# Side-chain swaps in a minibinder against SH3 domain-binding glutamic acid-rich-like protein

The most distinctive residue at this site on SH3 domain-binding glutamic acid-rich-like protein is a glycine, set in a serine-rich loop with its backbone exposed. The starting design, a 94-residue minibinder, laid a strand along that loop and a helix across the neighbouring surface.

Target sequence: MVIKVFIASSSGSTAIKKQQQDIMGFLTVNKIDFEECDIVTSEDNRKWMREHVPEDFRPTTGVPLPPQIFNEEHYCGNYEAFFDAREEHAVYAFLGLTAPPGSKEAEALTRREQQ

Starting binder: SREVERKFKGGVLKLTVSIENGNLNVIIRRRENDAPPDRYEVAFDMTLPRSKVTESVIEVMAEMAREILKDVEPDVLDDLLDAMKRNIRELLAQ

A model of the two together, with the target as the first chain:
């Protein structure tokens, strides 16, 4: 499985820059492998991201802004969804990955599955 | 360096486009109506080597800026972003 984070490496705003750093920092600290897919200088990455972000997450008149998170072809979400998942200790589920045994995420998942 | 100023319902937008040391710099600042006259906040900025600036890159800059500034009325935003693209193209042609 390959986690892909679509980003603007040249930055489009302070908010986008911070969001990208928060996501990639979390993945790095937790030793989750990922690819950075720059959408500013790579037209292929930009086109792919636009085609694969679900309609409900697209703006009416523009393109979805980075960051956007995928597991292979599966859309995981934007920064807001990532932030919410982290607050609920559900980031591994959000990424479509198995939480490490003994982690807070594994414990939270066990509680939810037990109802 | 090129500068463009536009008034919108909520305040003033200032666009700056420049090439410094081989890098294209694009900055859009905004000031709210009730802010001090020189209190501008950066709403959009982008810096990249001029060699990497293609027409596709110019269009994605405009698309990102449009989404970030979508609270600005469309006619003002259209005008500002058209000026942005034109100034980028003119500076790159020099």
């Amino acid at each position: 499985m390959v986690i892909k984070v679509f980003i603007a490496s040249s930055s489009g705003s302070t908010a986008i820059k911070k969001q990208q750093q928060d996501i990639m920092g979390f993945l790095t600290v937790n030793k989750i492998d990922f690819e950075e897919c720059d959408i500013v200088t790579s037209e292929d990455n930009r086109k792919w991201m636009r085609e694969h972000v679900p309609e409900d997450f697209r703006p009416t008149t523009g393109v979805p802004l980075p960051p956007q998170i995928f597991n292979e072809e599966h859309y995981c979400g934007n920064y807001e969804a990532f932030f919410d998942a982290r607050e609920e200790h559900a980031v591994y589920a959000f990424l479509g990955l198995t939480a490490p045994p003994g982690s807070k995420e594994a414990e939270a998942l066990t509680r939810r599955e037990q109802q | 360096s090129r500068e463009v100023e536009r008034k919108f319902k909520g305040g003033v937008l200032k666009l700056t486009v420049s090439i410094e040391n081989g890098n294209l710099n694009v900055i859009i600042r905004r000031r709210e109506n009730d802010a001090p006259p020189d209190r501008y906040e950066v709403a959009f900025d982008m810096t990249l080597p001029r060699s990497k600036v293609t027409e596709s890159v110019i269009e994605v800059m405009a698309e990102m800026a449009r989404e970030i500034l979508k609270d600005v009325e469309p006619d003002v935003l259209d005008d500002l972003l058209d000026a942005m693209k034109r100034n980028i193209r003119e500076l790159l042609a020099q």

Nothing was measured in a lab: every structure was modelled, and every outcome was a computed prediction.

The binder's fourth strand, around residues 44 to 48, followed the target loop from Ser10 to Ser13, pairing backbones with that glycine, Gly12. The binder's first helix, including residues 56 to 68, ran from target Val40 and Arg46 past Arg50 to a hydrophobic patch of Ala8, Ile16, Leu65 and Pro66. All swaps were in the binder. Each mutant was built on, and compared with, the best design so far, here called the working design.

## Asp45 to Gln, Met46 to Asn, Val57 to Leu

This mutant scored far below the starting design and gave no reliable complex. Asp45 had made the backbone hydrogen bond to target Gly12, Met46 had lain against target Ser10, Ser11 and Val40, and Val57 had also touched Val40. A short, polar Asn may have covered that valine poorly, but the three effects could not be separated.

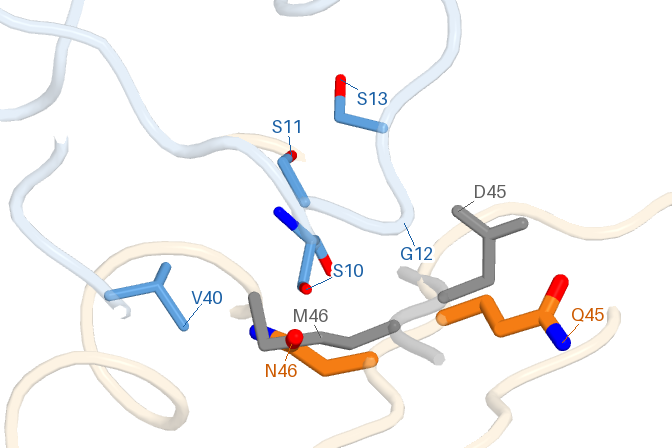
Met46 to Asn and Asp45 to Gln near target Ser10, Gly12 and Val40, with old side chains gray, new ones orange and target residues blue. These views use one predicted model apiece and draw its polar contacts as dashes; only those that persist from model to model count as bonds in the text.

## Ala43 to Val, Lys52 to Glu, Val57 to Phe

Predicted affinity was much lower, and the binder's placement became uncertain. Ala43 had only grazed target Ser13, while Lys52, in a binder loop, had rested on target Thr41. Phe may have been too bulky for the space Val57 occupied beside target Val40, though the charge reversal at 52 was another suspect.

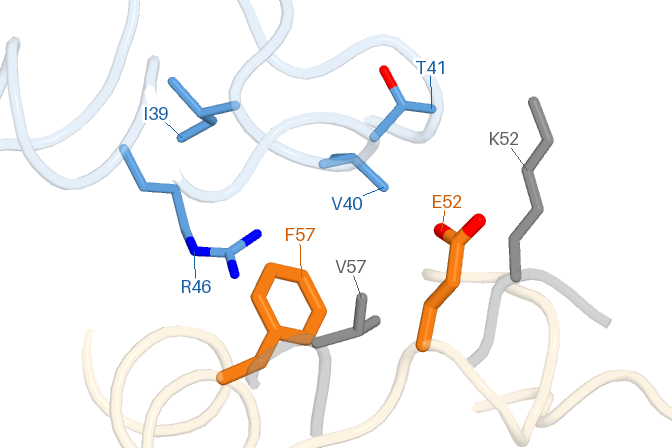
Val57 to Phe and Lys52 to Glu beside target Val40 and Thr41.

## Met64 to Val, Glu67 to Thr

The pair came out far behind in the prediction, without a dependable binding mode. Met64 had reached target Ala8, Leu65 and Pro66, and Glu67 had lain along target Pro59 and Leu65. Both replacements were shorter and beta-branched, so they could have cost both reach and helix stability.

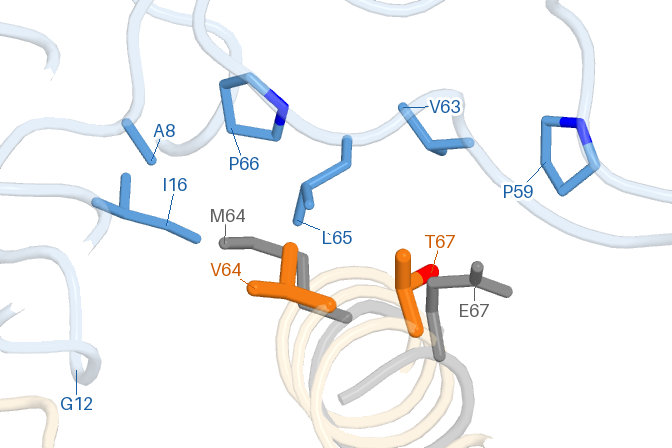
Met64 to Val and Glu67 to Thr near target Ala8, Pro59, Leu65 and Pro66.

## Met64 to Gln, Ile68 to Met

This mutant also ranked far lower, with no trustworthy structure to inspect. Gln roughly matched Met in length but would have brought a polar amide to the hydrophobic patch. The second swap removed the isoleucine that had fitted against target Ser13 and Ile16, so either could have contributed.

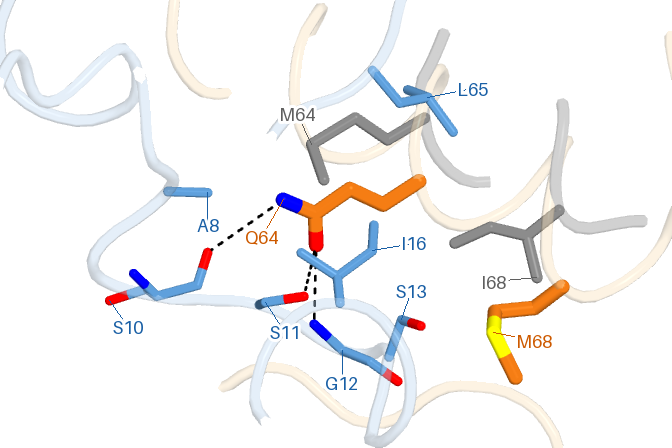
Met64 to Gln and Ile68 to Met near target Ala8, Ser13, Ile16 and Leu65.

## Asp45 to Ser, Glu67 to Val, Ile68 to Met

Together these scored below the starting design. Ser45 kept the hydrogen bond to target Gly12, which needs only main-chain atoms. On the helix, Val67 held target Leu65 but lost Pro59, and Met68 held target Ile16 but lost Ser13. Thinner packing at this end of the helix was a plausible cause.

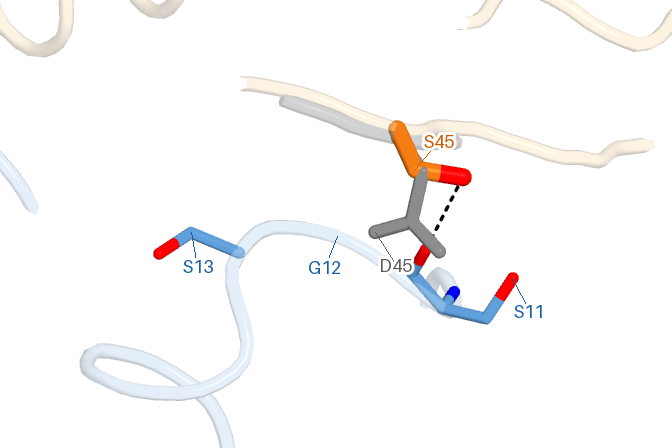
Asp45 to Ser alongside target Ser11, Gly12 and Ser13.

## Ser56 to His

Predicted affinity was higher, and this mutant became the working design. Ser56 had hydrogen-bonded to target Arg46. The longer His reached the backbone of target Ile39 and Val40 for hydrogen bonding and lay against Glu43 and Arg46, so its ring probably helped by combining polar contact with packing. Elsewhere, binder Glu63 gained a salt bridge to target Arg46, and Ile68 met target Gly12.

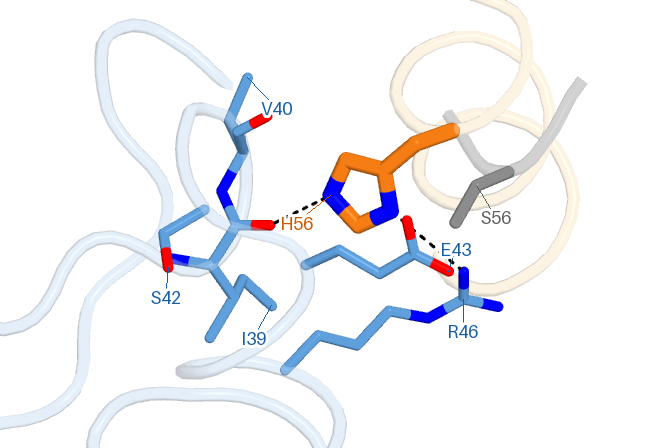
Ser56 to His among target Ile39, Val40, Glu43 and Arg46.

## Asp45 to Phe

The mutant came out ahead in the prediction, and Phe45 was carried forward. In the working design, Asp45 had formed a salt bridge with target Lys17. Phe gave that up, kept the backbone bond to Gly12, and spread across the target loop from Ser10 to Ser13 and onto Lys17. Glycine leaves room for a flat ring to approach the backbone, and covering that surface was apparently worth more than an exposed charge pair.

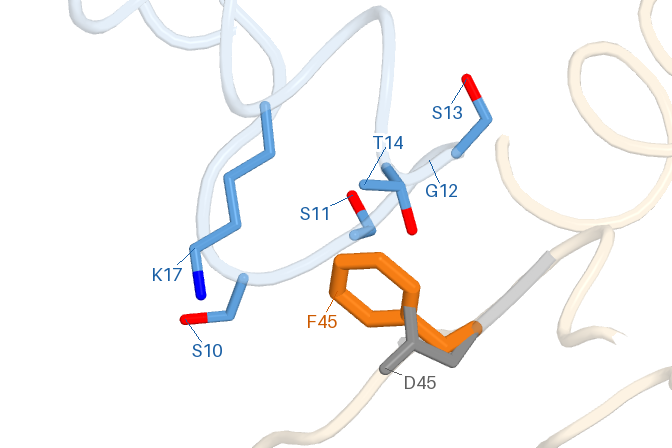
Asp45 to Phe over the target loop from Ser10 to Ser13, with Lys17 nearby.

## His56 to Arg

Arg ranked lower than His. It made a salt bridge with target Glu43, but lost the hydrogen bonding to the Ile39 and Val40 backbone and the packing against Ser42 and Arg46. Binder Val60 also slipped off target Ile39. One new charge pair seemingly could not replace the ring's closer fit.

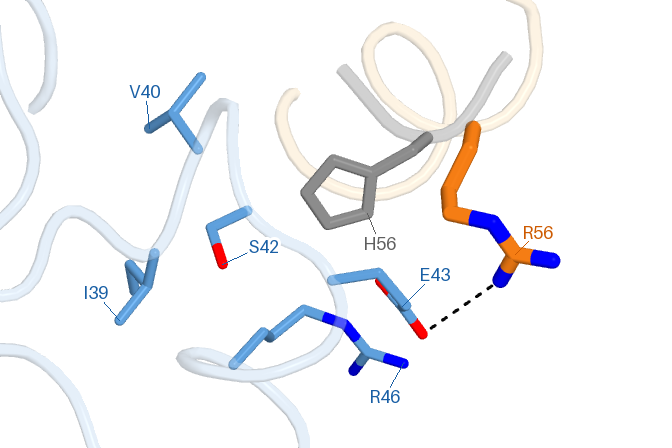
His56 to Arg near target Ile39, Val40, Glu43 and Arg46.

## Glu63 to Val

This single swap scored far below the working design. Binder Glu63 had formed salt bridges with target Arg46 and Arg50. The new valine still touched the target's own Val63 but offered the arginines no partner, and binder Val60 lost target Ile39. Unlike the acid at 45, this one appeared to matter a great deal.

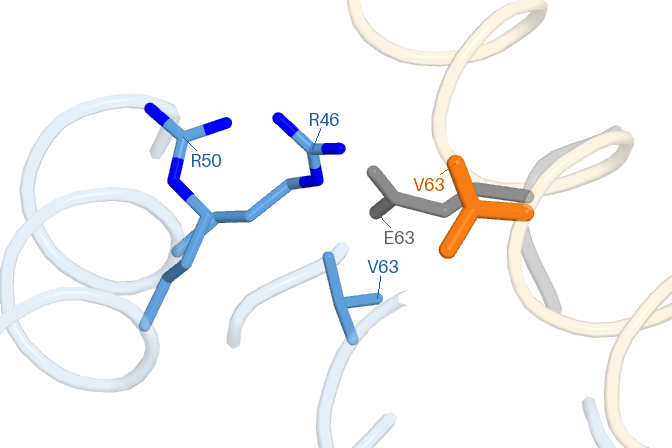
Glu63 to Val facing target Arg46, Arg50 and Val63.

## His56 to Ser, Val60 to Phe

The combination ranked higher and became the working design. Val60 had touched only target Ile39, whereas Phe60 covered Ile39, Val40 and Arg46, and Ser56 resumed its hydrogen bond to Arg46. Binder Lys52 picked up target Thr41 and Ile68 picked up Leu65, while Glu63 lost its bridge to Arg46 and Met64 left Leu65.

Ser had previously ranked below His at 56, which suggested that the gain came from Phe60 filling the space between hydrophobic residues and an arginine. Phe60 was not tested alone, however.

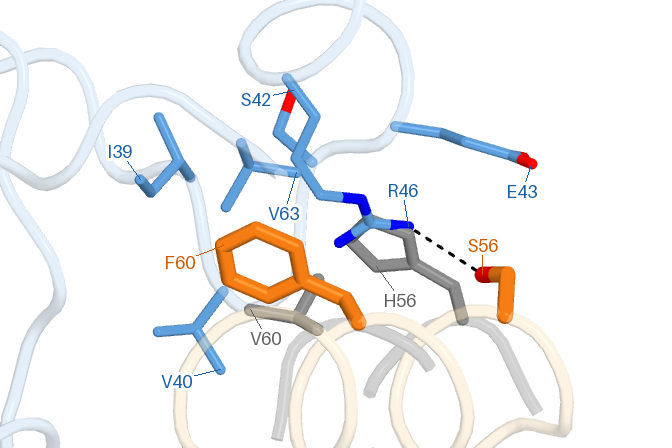
His56 to Ser and Val60 to Phe beside target Ile39, Val40 and Arg46.

## Phe45 to Ala, Leu48 to Glu, Ser56 to Asn

Predicted affinity fell sharply, and no convincing complex emerged. Ala removed the ring covering the target's glycine loop, Glu put a charge where Leu48 had touched target Val40 and Thr41, and Asn replaced the serine bonded to target Arg46. The loss of hydrophobic surface along the strand was a likely explanation.

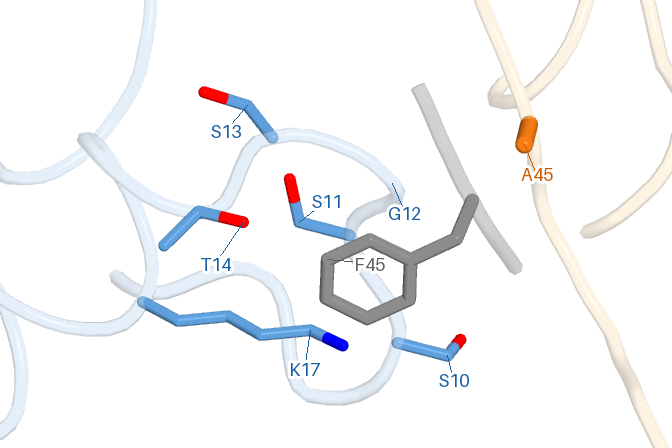
Phe45 to Ala at target Ser10 to Ser13 and Lys17.

## Phe45 to Tyr, Ser56 to His, Glu63 to Trp

This mutant came out well behind in the prediction. Tyr45 kept the loop contacts but lost target Lys17, and His56 now bonded to target Glu43 instead of the backbone it had reached before. Trp63 traded the Arg50 salt bridge for a hydrogen bond to the backbone of target Thr61 and packing from Gly62 to Leu65. Binder Glu67 lost target Pro59, and Ile68 lost Leu65. The result fitted a need for the acid at 63, without isolating it.

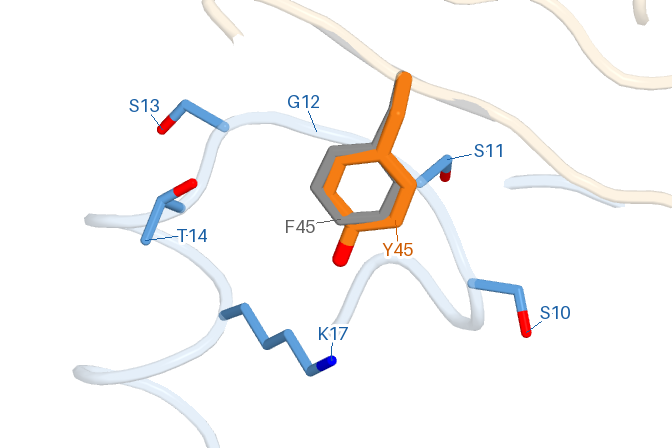
Phe45 to Tyr against target Ser10 to Ser13, near Lys17.

## Val12 to Thr, Met64 to Phe, Pro74 to Ser

The mutant scored above the working design, and all three swaps were carried forward. Binder positions 12, in the second strand, and 74, in the second helix, had no steady target contact before or after. Phe64 kept methionine's contacts with target Ala8, Ser11 and Pro66 and added Gly12, Ile16 and Leu65, although Ile68 let go of Leu65. Better filling of the hydrophobic patch was a reasonable inference, but the other swaps may have helped through the binder's fold.

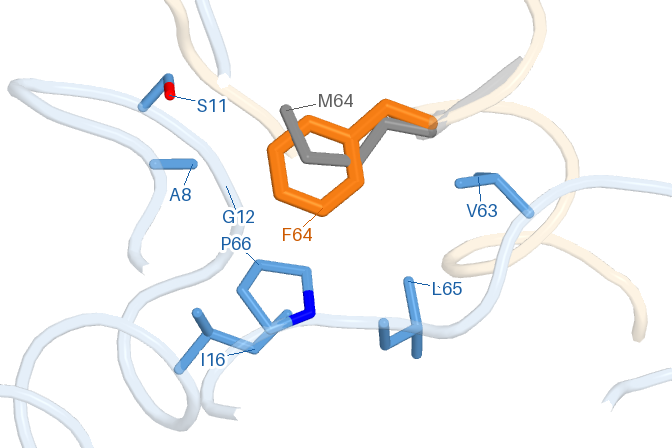
Met64 to Phe among target Ala8, Gly12, Ile16, Leu65 and Pro66.

## Val57 to Tyr

Tyr ranked far lower. Val57 had only brushed target Val40, Thr41 and Arg46. The ring settled onto Val40, but binder Phe60 lost that residue, Lys52 lost target Thr41, and Ser56 lost its bond to target Arg46. Binder Thr47 gained a backbone bond to target Ser10 and Ile68 regained Leu65, evidently without compensating. The large ring probably displaced its neighbours, consistent with the earlier mutants carrying Leu or Phe here.

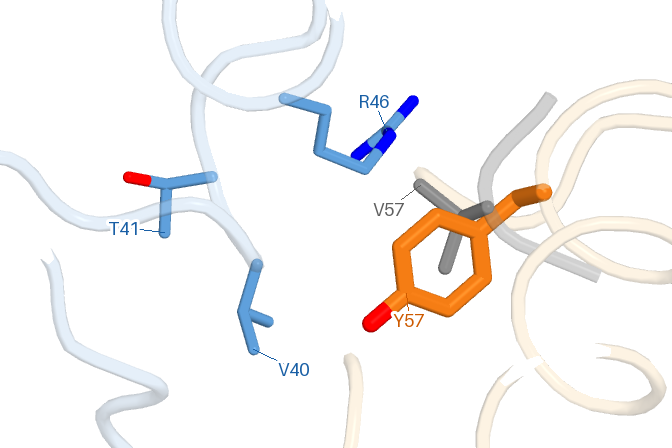
Val57 to Tyr next to target Val40, Thr41 and Arg46.

## Ser56 to Gln

Predicted affinity was essentially unchanged, and Ser stayed. Gln lost the hydrogen bond to target Arg46 and made only glancing contact with it and Glu43. With Phe60 in place, that bond appeared dispensable.

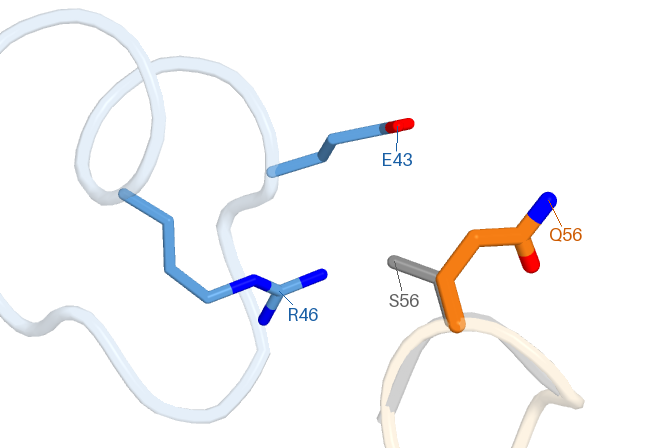
Ser56 to Gln near target Glu43 and Arg46.

## Phe44 to Arg, Phe64 to Tyr, Glu67 to Ser

These swaps scored far below the working design and left the docking unresolved. Arg replaced a ring that had rested on target Gly12, Tyr would have brought a hydroxyl into the hydrophobic patch, and Ser was probably too short to span target Pro59 and Leu65. Any of these could have hurt.

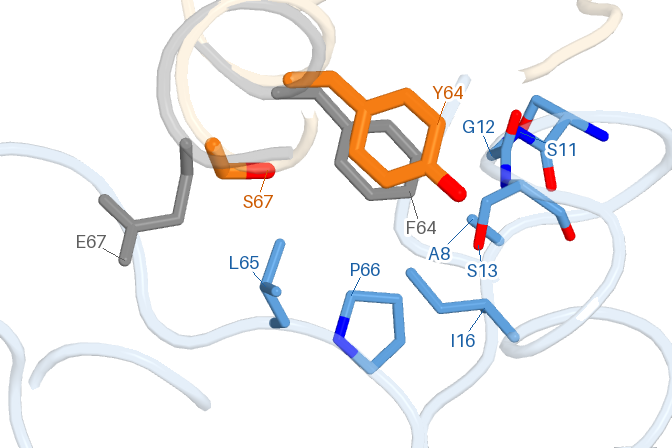
Phe64 to Tyr and Glu67 to Ser, overlaid on the earlier design's pose, near target Ala8, Ile16, Leu65 and Pro66.

## Phe44 to His

Predicted affinity was much lower. His still lay on target Gly12, while binder Phe45 and Ile68 both lost target Ser13. Those modest changes did not explain so large a drop. Possibly the more hydrophobic Phe helped hold the binder's strand and helix in position.

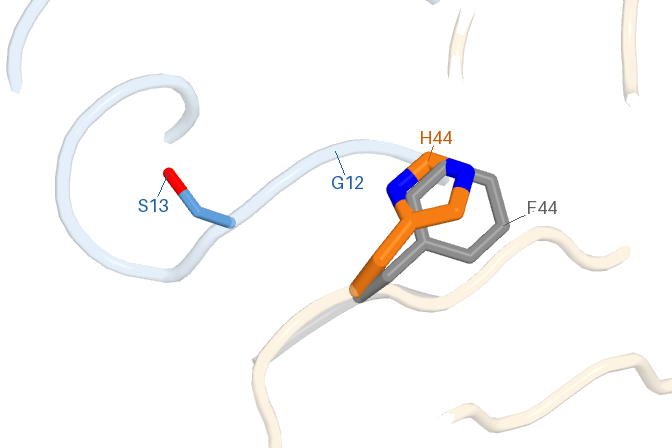
Phe44 to His beside target Gly12 and Ser13.

## Phe45 to Trp, Phe60 to Leu

The pair came out far behind in the prediction. Trp45 kept the backbone bond but packed only against target Ser10 and Ser11, and Leu60 no longer reached target Ile39. Binder Phe64 shifted from target Ser11 and Gly12 to Ile39, and Lys52 lost Thr41. An oversized ring at 45 and an underfilled space at 60 may both have counted.

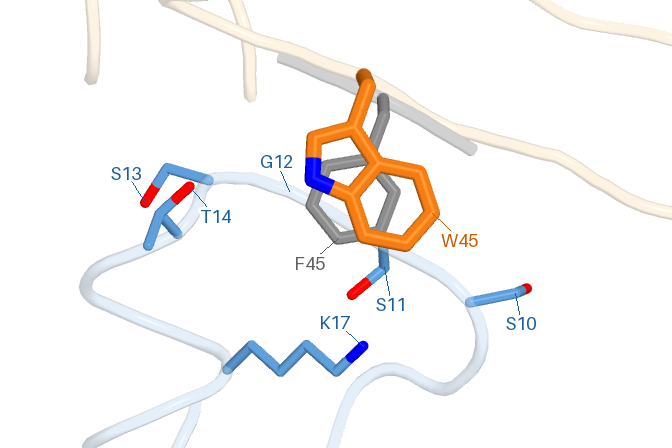
Phe45 to Trp at target Ser10 to Ser13, near Lys17.

## Phe45 to Gln

Gln ranked below Phe. It kept the backbone bond to target Gly12 and hydrogen-bonded to Lys17, but the packing across the loop disappeared. As with Asp, a polar link to the lysine seemed a poor substitute for the ring.

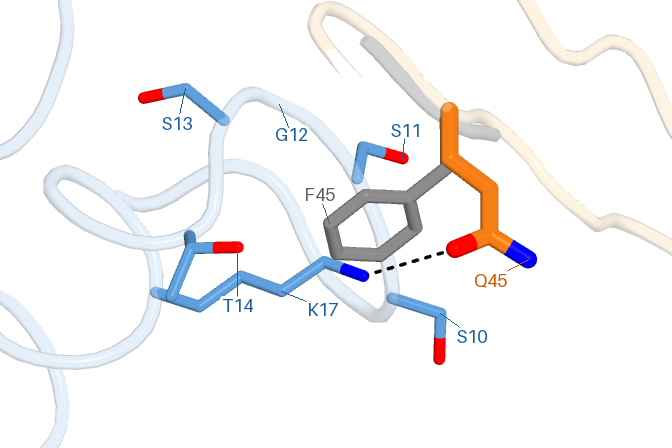
Phe45 to Gln near target Gly12 and Lys17.

## The final design and what the target wants

The best design overall came from the Val12 to Thr, Met64 to Phe and Pro74 to Ser mutant, which also carried Asp45 to Phe and Val60 to Phe. It ranked far higher than the start, with a confidently predicted interface.

Final binder: SREVERKFKGGTLKLTVSIENGNLNVIIRRRENDAPPDRYEVAFFMTLPRSKVTESVIEFMAEFAREILKDVESDVLDDLLDAMKRNIRELLAQ

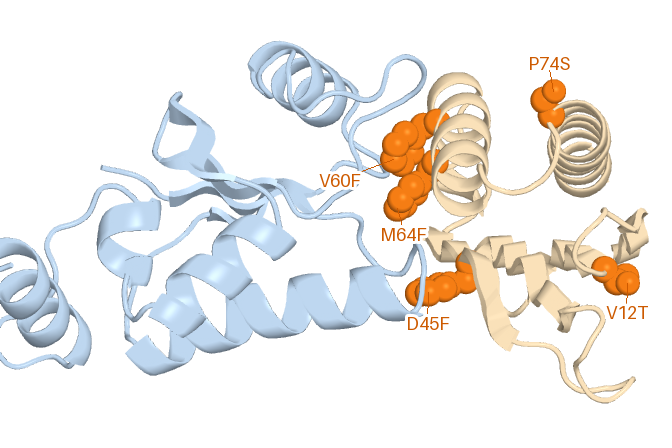
The final complex, with the target pale blue, the binder pale orange and side chains that differ from the start shown as orange spheres.

The predictions favored a strand paired with the target's glycine loop, with backbone bonds from binder 45 to Gly12 and from 47 to Ser10. They preferred Phe at both 44 and 45, and the best design retained Met46 against target Ser11 and Val40.

On the helix, they favored designs with Phe60 over target Ile39, Val40 and Arg46, and Phe64 in the patch of Ala8, Ile16, Leu65 and Pro66, though both arrived with other swaps. Position 63 called for an acid facing target Arg50, and position 57 for something small like Val. Position 56 accepted Ser or Gln once Phe60 was present. Glu67 and Ile68 looked worth keeping for their packing, although neither was changed alone.

The predictions argued against removing the charge at 63, crowding 57, putting His at 44, or trading the ring at 45 for a polar contact with target Lys17.